# Side-chain choices in a minibinder against a CheW-like protein

The target is a CheW-like domain-containing protein from Verrucomicrobiota, possibly a single domain of it.

Target sequence: MENTTQLCTFELDGLLFGMDVLFIQEVIRCPNLAPVPLAPSTIEGLLNLRGQILTAIDLRVRLGLEERDAESSSPMLIIARAKTGESAFVVDSVGEVIEVSADTFEPAPSNVPEDIGEFLKGVHKLEHRLLHVLDADSTASFLSHDLQV

Starting minibinder, 64 residues: SIRRILRAFLALAEHAIALMNGEGEEEFERLSEEEKEAVREAMESFTVEQLEKFRDRLRARLAQ

Predicted starting complex, target first:
Amino acid sequence: MENTTQLCTFELDGLLFGMDVLFIQEVIRCPNLAPVPLAPSTIEGLLNLRGQILTAIDLRVRLGLEERDAESSSPMLIIARAKTGESAFVVDSVGEVIEVSADTFEPAPSNVPEDIGEFLKGVHKLEHRLLHVLDADSTASFLSHDLQV
Amino acid sequence: SIRRILRAFLALAEHAIALMNGEGEEEFERLSEEEKEAVREAMESFTVEQLEKFRDRLRARLAQ
Repeated sequence: MENTTQLCTFELDGLLFGMDVLFIQEVIRCPNLAPVPLAPSTIEGLLNLRGQILTAIDLRVRLGLEERDAESSSPMLIIARAKTGESAFVVDSVGEVIEVSADTFEPAPSNVPEDIGEFLKGVHKLEHRLLHVLDADSTASFLSHDLQV
Repeated sequence: SIRRILRAFLALAEHAIALMNGEGEEEFERLSEEEKEAVREAMESFTVEQLEKFRDRLRARLAQ
């Protein structure tokens, strides 16, 4: 019995990430966002997606990575279904959907910075790269205080 | 903390809604230029109905 997961791949600061496609609603080019000056820089802004206001999270800032160079970037949004509802993750680029096996899944190695590792489910070692499996819920959790009664 | 973020979203929404209803000019004029630009962008990006719905959700979360 095969135990595999389909991941949408994306890049941040030259690092390869993946997110379970079951959490992804769609991927679009990052539109102009309404800024929120009083919010932390982790909040890139707000967008109107088919009549809904979504929060766009700057994943480079969220993960403690170097900020994107506005001159050379053409970022994308990954619209994800997190526990808080729909959120948008700003990423440098989106790659292919790949299928990964549970057999190659490992906990994040100790040399992964804690700022990144905190938000990973784990990693997969690919032939030439490390794939960091991002946990959409934990990544968006700072927006996610659903009522807990 | 999430509450600071929610208050930041709420402040933006409330200023935009007020202006779209013909109110709040004095409060708007006291904002920084960065904040004014953000309010203008919100008014261009969203309808007042969308912002009111957003405001109501933010208020509900802050009341918890």

All structures here are computed, and the effect of each substitution is inferred from the predicted interface rather than measured.

The site is largely nonpolar. From the binder's helix 1, Ile2 and Ile5 lie against target Phe142 and Leu143, Ala8 meets target Leu38 and Ala39, and Phe9 reaches target Val36, Ile43, Leu46 and Thr55. Helix 3 follows a target loop containing Ala34, Pro35 and Pro37. Binder Phe46, in a loop, and Phe54, in helix 4, cover the target's strand residues Leu46 and Ile53.

Each design makes one substitution in the parent, meaning the best binder so far, and is compared with it.

## 1. Arg61His

In the prediction, Arg61His appears to compromise binding severely. Arg61, in helix 4, hydrogen-bonds to the backbone of target Leu143. Histidine rests against target Leu147 instead, and binder Ile5 also loses its contact with Leu143. The shorter side chain probably cannot reach the backbone that arginine engages, so the parent keeps Arg61.

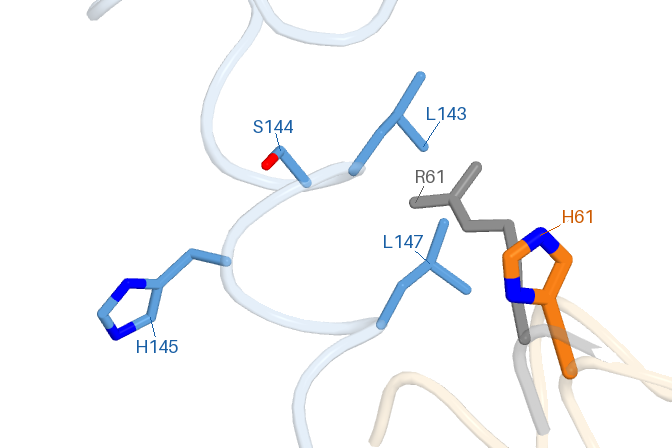
Arg61His, with the old side chain in gray, the new one in orange, and target Leu143, Ser144, His145 and Leu147 in blue. The close-ups each come from a single predicted structure, whose polar contacts are dashed; the text goes by what most predictions agree on, which may be fewer bonds.

## 2. Glu41Met

With Glu41Met, the modelled complex seems more tightly bound. Glu41, in helix 3, lies against target Ala34 and Pro35, whereas methionine contacts only Pro35. The gain may therefore come from chemistry: neither target side chain can pair with a charge, and methionine is less costly to shield from water than glutamate. This design becomes the parent.

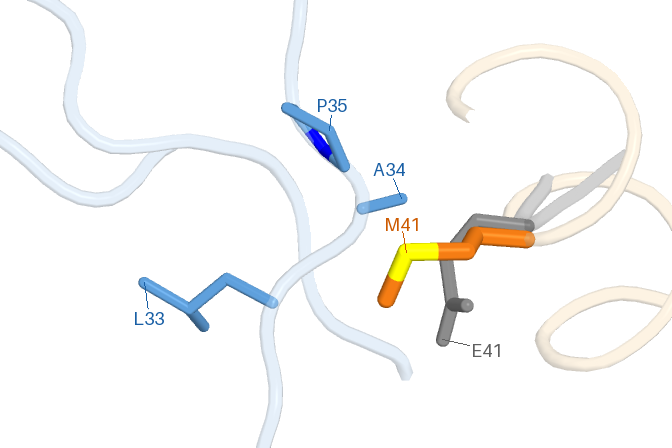
Glu41Met beside target Leu33, Ala34 and Pro35.

## 3. Arg57Trp

The computed verdict on Arg57Trp is greatly reduced binding. Arg57, in helix 4, donates a hydrogen bond to the backbone of target Gln148. Tryptophan finds no stable partner, although binder Ile2 gains a contact with target Phe142. In this parent, the lost bond or the bulky ring may unsettle the fit near the target's C terminus. Arg57 stays.

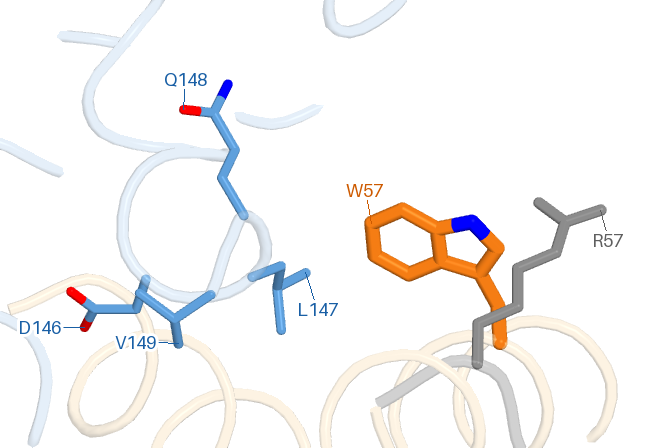
Arg57Trp with target Asp146, Leu147, Gln148 and Val149.

## 4. Ala8Leu

When Ala8Leu is tried, predicted binding drops sharply. Leucine touches the same target residues as alanine, Leu38 and Ala39, but contacts shift well beyond helix 1. Binder Ala38 leaves target Pro35, and binder Ser45 and Gln50 lose their hydrogen bonds to target Asn48 and Gly51, respectively. New contacts from binder Leu51 and Arg57 to target Ile53 do not compensate. The larger side chain plausibly wedges the binder into a poorer position, and Ala8 is retained.

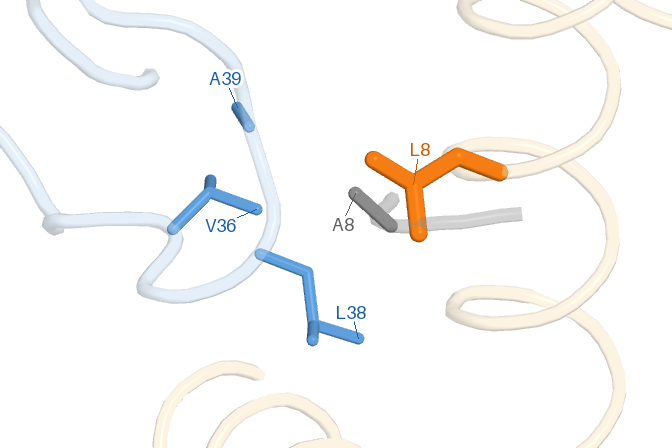
Ala8Leu next to target Val36, Leu38 and Ala39.

## 5. Ser45Tyr

There is reason to expect that Ser45Tyr makes binding weaker. Ser45, in helix 3, hydrogen-bonds through its backbone to target Asn48. Tyrosine preserves that bond and adds packing against target Asn32, Leu33 and Ala34. These contacts do not explain the decline, though the large ring may be awkward to accommodate beside the loop. The parent is unchanged.

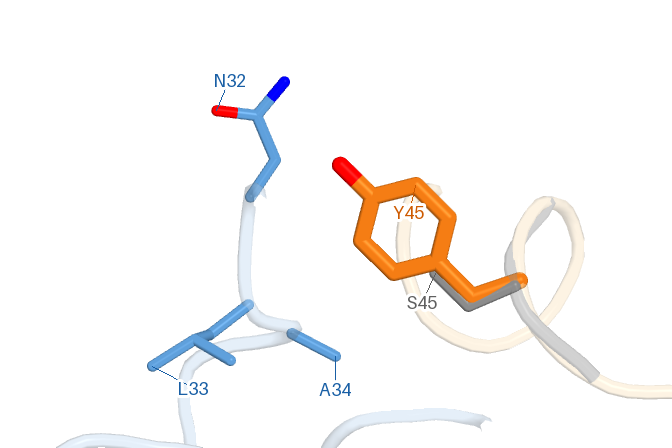
Ser45Tyr alongside target Asn32, Leu33 and Ala34.

## 6. Ala8Val

As modelled, Ala8Val appears to compromise binding badly. Valine keeps the contact with target Leu38 but loses Ala39. Elsewhere helix 1 gains contacts with target Phe142 and Val36, while in helix 3, binder Glu35, Ala38 and Ser45 lose their respective links to target Pro37, Pro35 and Asn48. Both larger residues tried at position 8 thus disturb helix 3, suggesting room for little more than a methyl group. Alanine remains.

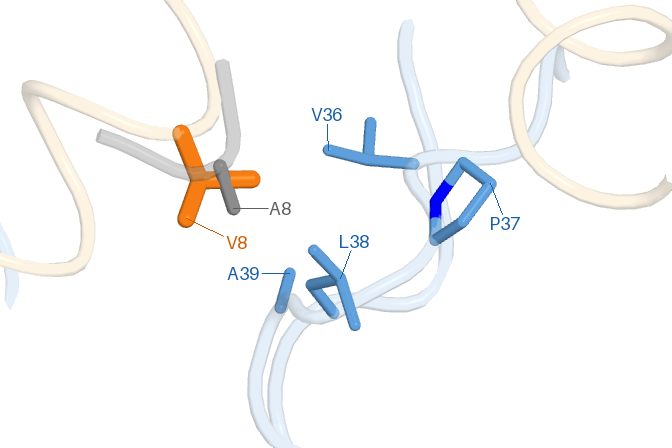
Ala8Val with target Val36, Pro37, Leu38 and Ala39.

## 7. Ala38Gly

With Ala38Gly, the predicted complex seems more tightly bound. Binder Ala38, in helix 3, sits against target Pro35 and Pro37, whereas glycine only grazes Ala34 and Pro35. Binder Arg4 now hydrogen-bonds to the backbone of target Leu38, binder Glu35 packs against that same leucine, and binder Met41 reaches target Asn32. In exchange, binder Phe46 loses target Ala34, and binder Gln50 loses its hydrogen bond to target Asn48.

Glycine usually costs helix stability, but removing a methyl group here may let the binder settle better along the loop. Gly38 joins Met41 in the parent.

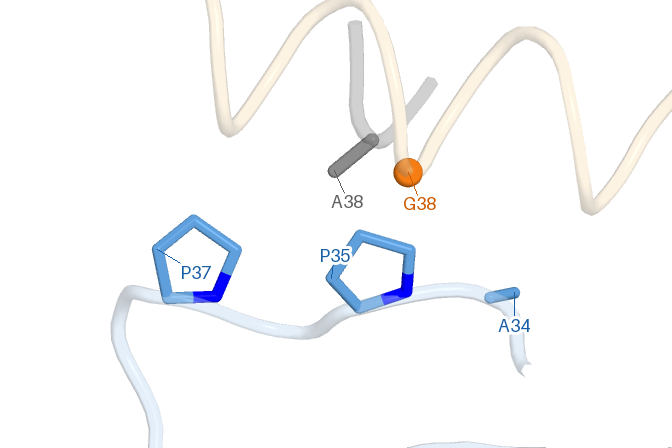
Ala38Gly facing target Ala34, Pro35 and Pro37.

## 8. Leu6Trp

The predicted verdict on Leu6Trp is essentially unchanged binding. Leu6, in helix 1, contacts target Leu147, while tryptophan lies against His145. Binder Phe9 loses target Thr55, and binder Arg61 loses the hydrogen bond it makes to target Ser144 in this parent. The new ring contact may roughly offset these losses, and Leu6 stays.

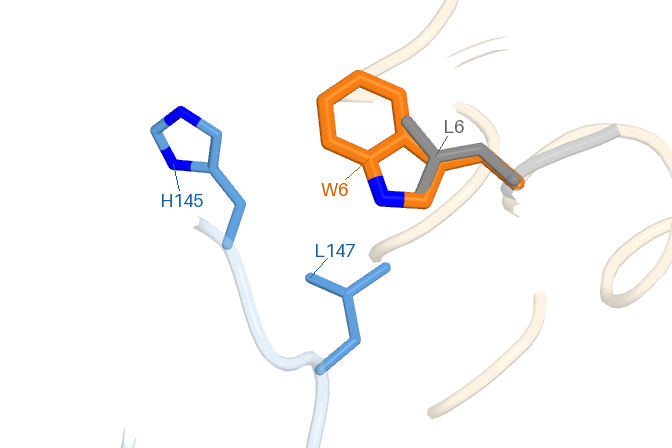
Leu6Trp near target His145 and Leu147.

## 9. Phe54Ala

On trying Phe54Ala, modelled binding falls steeply. The phenylalanine in helix 4 covers target Leu46, Ile53 and Leu147; alanine merely brushes Ile53, Asp146, Leu147 and Val149. Binder Ile5 and Arg61 also lose their links to target Ile43 and Ser144, although binder Met41 gains target Leu33. The ring probably fills a hydrophobic space that a methyl group cannot. Phe54 is kept.

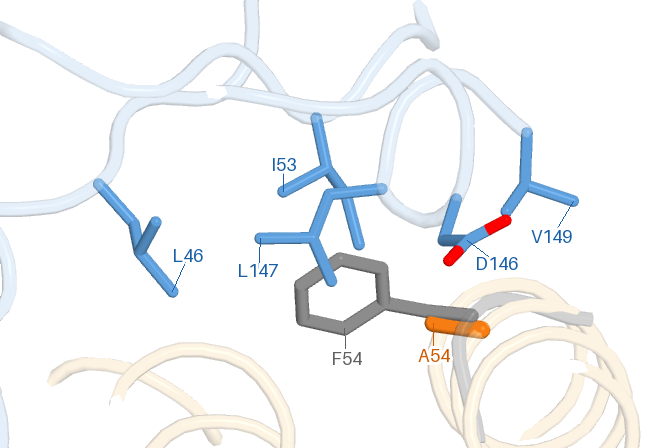
Phe54Ala among target Leu46, Ile53, Asp146, Leu147 and Val149.

## 10. Ser45Ile

Ser45Ile is expected to make binding stronger. Isoleucine retains serine's backbone hydrogen bond to target Asn48 and adds packing against target Leu33, while binder Met41 gives up target Asn32. A compact aliphatic group seems to suit this leucine better than either a small hydroxyl or the larger tyrosine ring. Ile45 is carried forward with Gly38 and Met41.

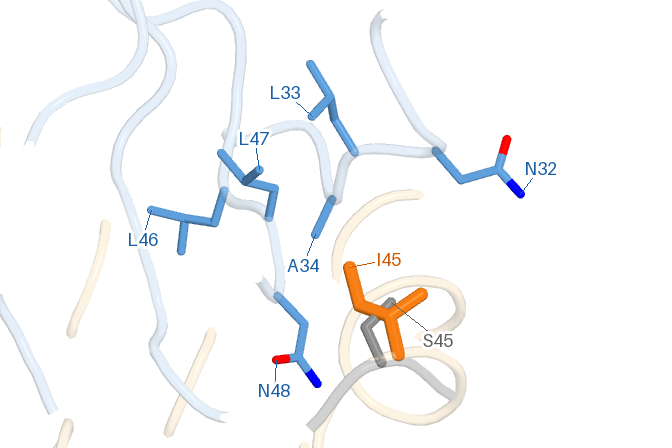
Ser45Ile with target Asn32 to Ala34 and Leu46 to Asn48.

## 11. Ala42Gly

By the computation, Ala42Gly appears to be neutral. At this helix 3 position, alanine and glycine both make only glancing contact with target Ala34. The methyl group apparently neither supports nor obstructs the interface, and the parent keeps it.

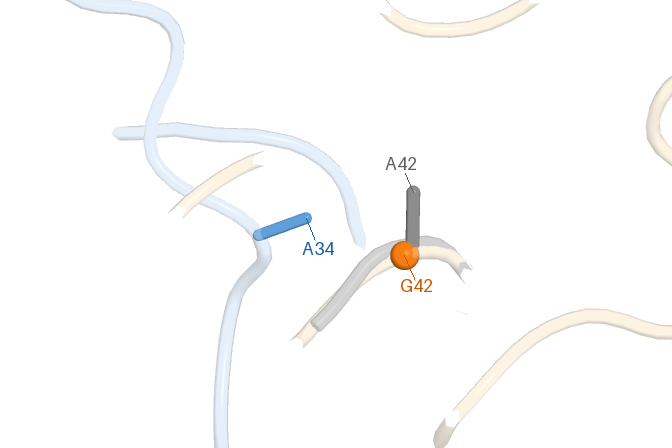
Ala42Gly beside target Ala34.

## 12. Arg57Ser

With Arg57Ser, the modelled complex seems about as tightly bound. The hydrogen bond to the backbone of target Gln148 disappears, and serine forms no lasting contact in its place. That bond therefore looks dispensable in the current parent. With no gain, the substitution is not adopted.

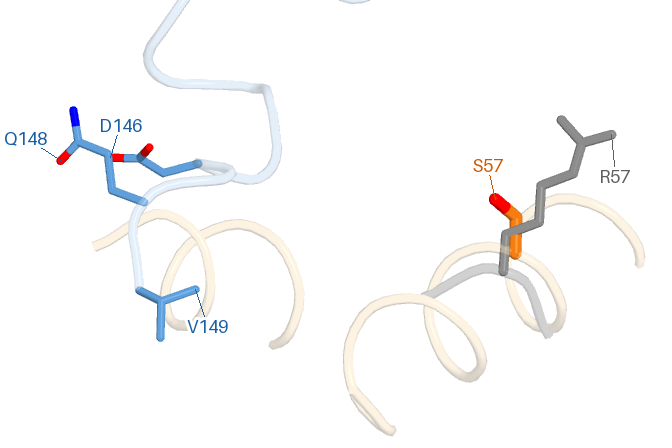
Arg57Ser with target Asp146, Gln148 and Val149.

## 13. Ile45Gln

The computed verdict on Ile45Gln is reduced binding. Glutamine keeps the backbone bond to target Asn48 but trades packing against target Leu33 for a hydrogen bond to the backbone of target Asn32, which binder Met41 also touches again. A polar group must give up water to make such a bond, so the exchange probably returns less than the nonpolar contact does. Ile45 stays.

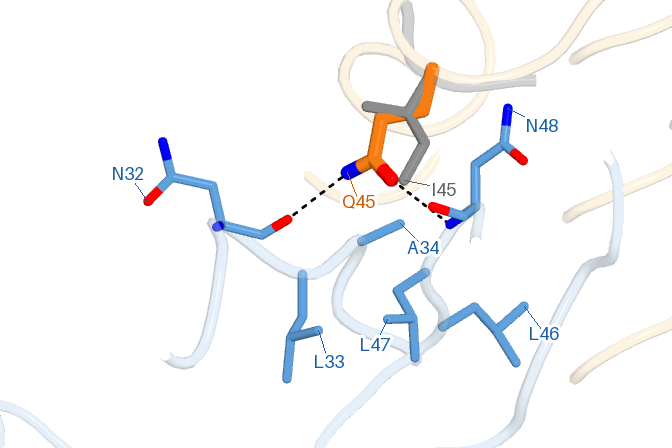
Ile45Gln with target Asn32 to Ala34 and Leu46 to Asn48.

## 14. Glu37Asp

When Glu37Asp is tried, predicted binding holds steady. Binder Glu37, in helix 3, leans on target Pro35. Aspartate carries the same charge on a shorter chain and scarcely reaches the proline, suggesting that this contact contributes little. The parent is unchanged.

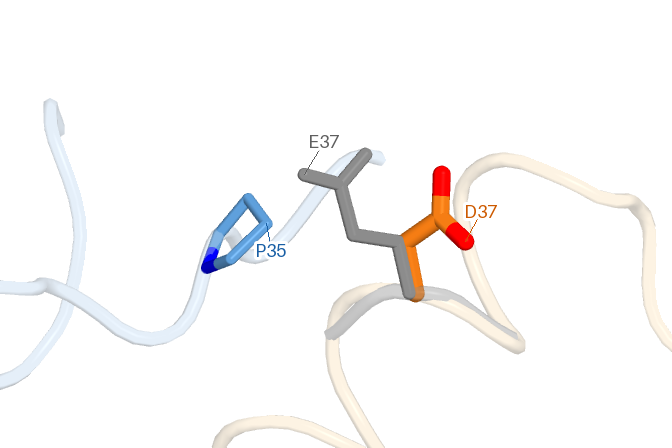
Glu37Asp next to target Pro35.

## 15. Arg57Met

There is reason to expect that Arg57Met makes binding neither stronger nor weaker. Methionine replaces the hydrogen bond to the backbone of target Gln148 with packing against target Asp146, Leu147 and Val149. Contacts so near the chain's end may be too mobile to add much, and Arg57 remains.

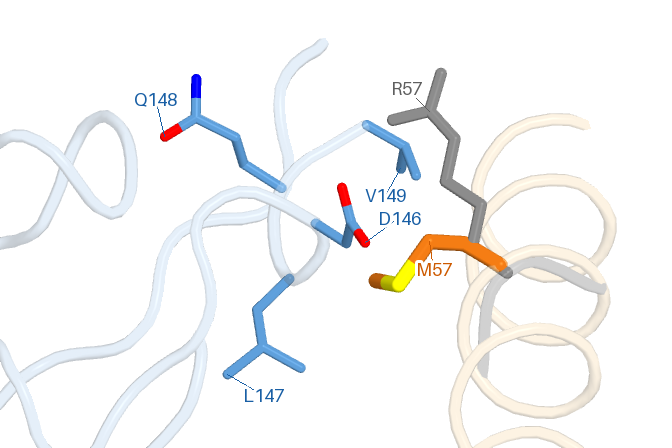
Arg57Met alongside target Asp146, Leu147, Gln148 and Val149.

## 16. Arg61Lys

In the prediction, Arg61Lys appears to be neutral. In this parent Arg61 forms a salt bridge with target Asp146, which lysine hardly touches. A long, positive side chain may suffice without close pairing. That would fit the histidine result, although histidine was tried in a different parent. Arg61 is retained.

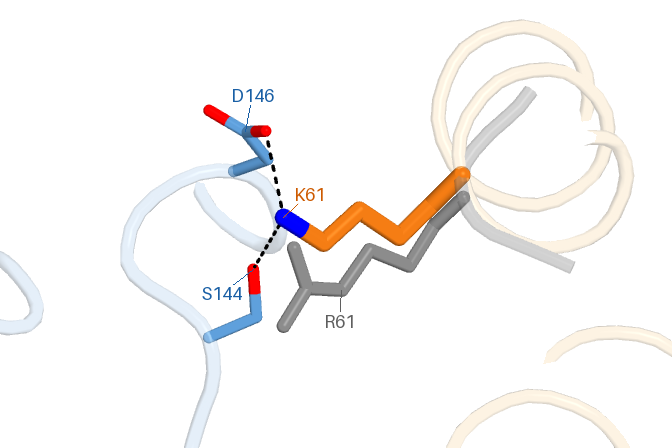
Arg61Lys near target Ser144 and Asp146.

## 17. Arg57Trp

With Arg57Trp in the current parent, the modelled complex seems about as tightly bound. As in design 3, the bond to the backbone of target Gln148 is lost and tryptophan has no consistent partner, yet the large penalty is absent. The local contacts do not explain the difference. The parent has since acquired Gly38 and Ile45, which together may make it less sensitive at position 57. Tryptophan is not carried forward.

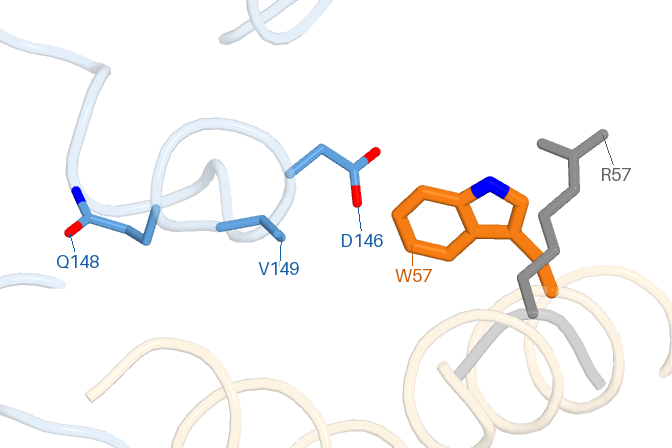
Arg57Trp with target Asp146, Gln148 and Val149.

## 18. Glu37Ser

On trying Glu37Ser, computed binding stays level. Serine removes the charge and reduces the packing against target Pro35 to a faint touch. Together with the aspartate result, this suggests that neither length nor charge matters much here. Glu37 stays.

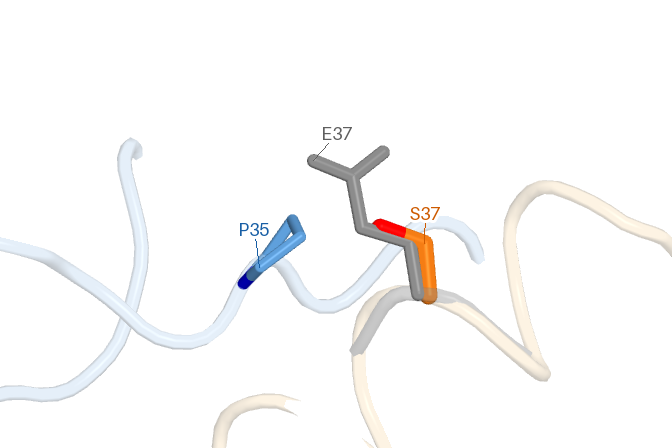
Glu37Ser beside target Pro35.

## What this target wants from a binder

The best binder is design 10, which combines Ala38Gly, Glu41Met and Ser45Ile. It is predicted to bind far better than the starting design, and its interface is modelled with confidence.

Final sequence: SIRRILRAFLALAEHAIALMNGEGEEEFERLSEEEKEGVRMAMEIFTVEQLEKFRDRLRARLAQ

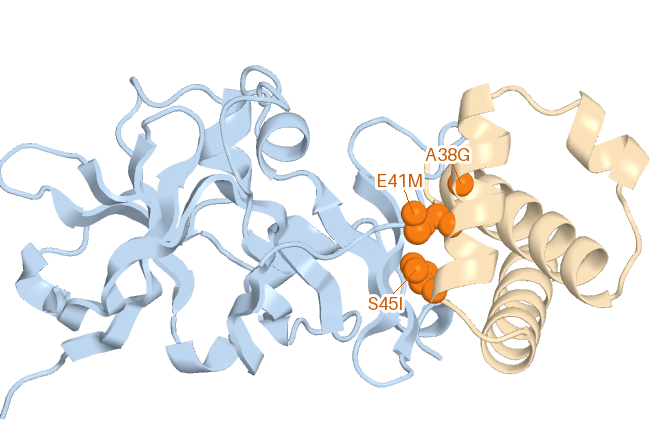
The final complex, with the target in pale blue, the binder in pale orange, and side chains that differ from the start as orange spheres.

The predictions favor a hydrophobic center in which binder Phe9, Phe46 and Phe54 gather around target Leu46, with the latter two also covering Ile53. Of these, only Phe54 is probed by substitution, and it appears to need its bulk. Along the target loop from Leu33 to Ala39, the favored binder residues are small at the close approaches, Ala8 and Gly38, and medium-sized and nonpolar at Met41 and Ile45. Near the target's C terminus, arginine or lysine suits binder position 61.

The predictions argue against leucine or valine at binder position 8, tyrosine or glutamine at 45, alanine at 54 and histidine at 61. Positions 6, 37 and 42 tolerate the substitutions tried. Position 57 is also tolerant in the final design, but tryptophan there is costly in an earlier parent, so that freedom should not be assumed in another binder.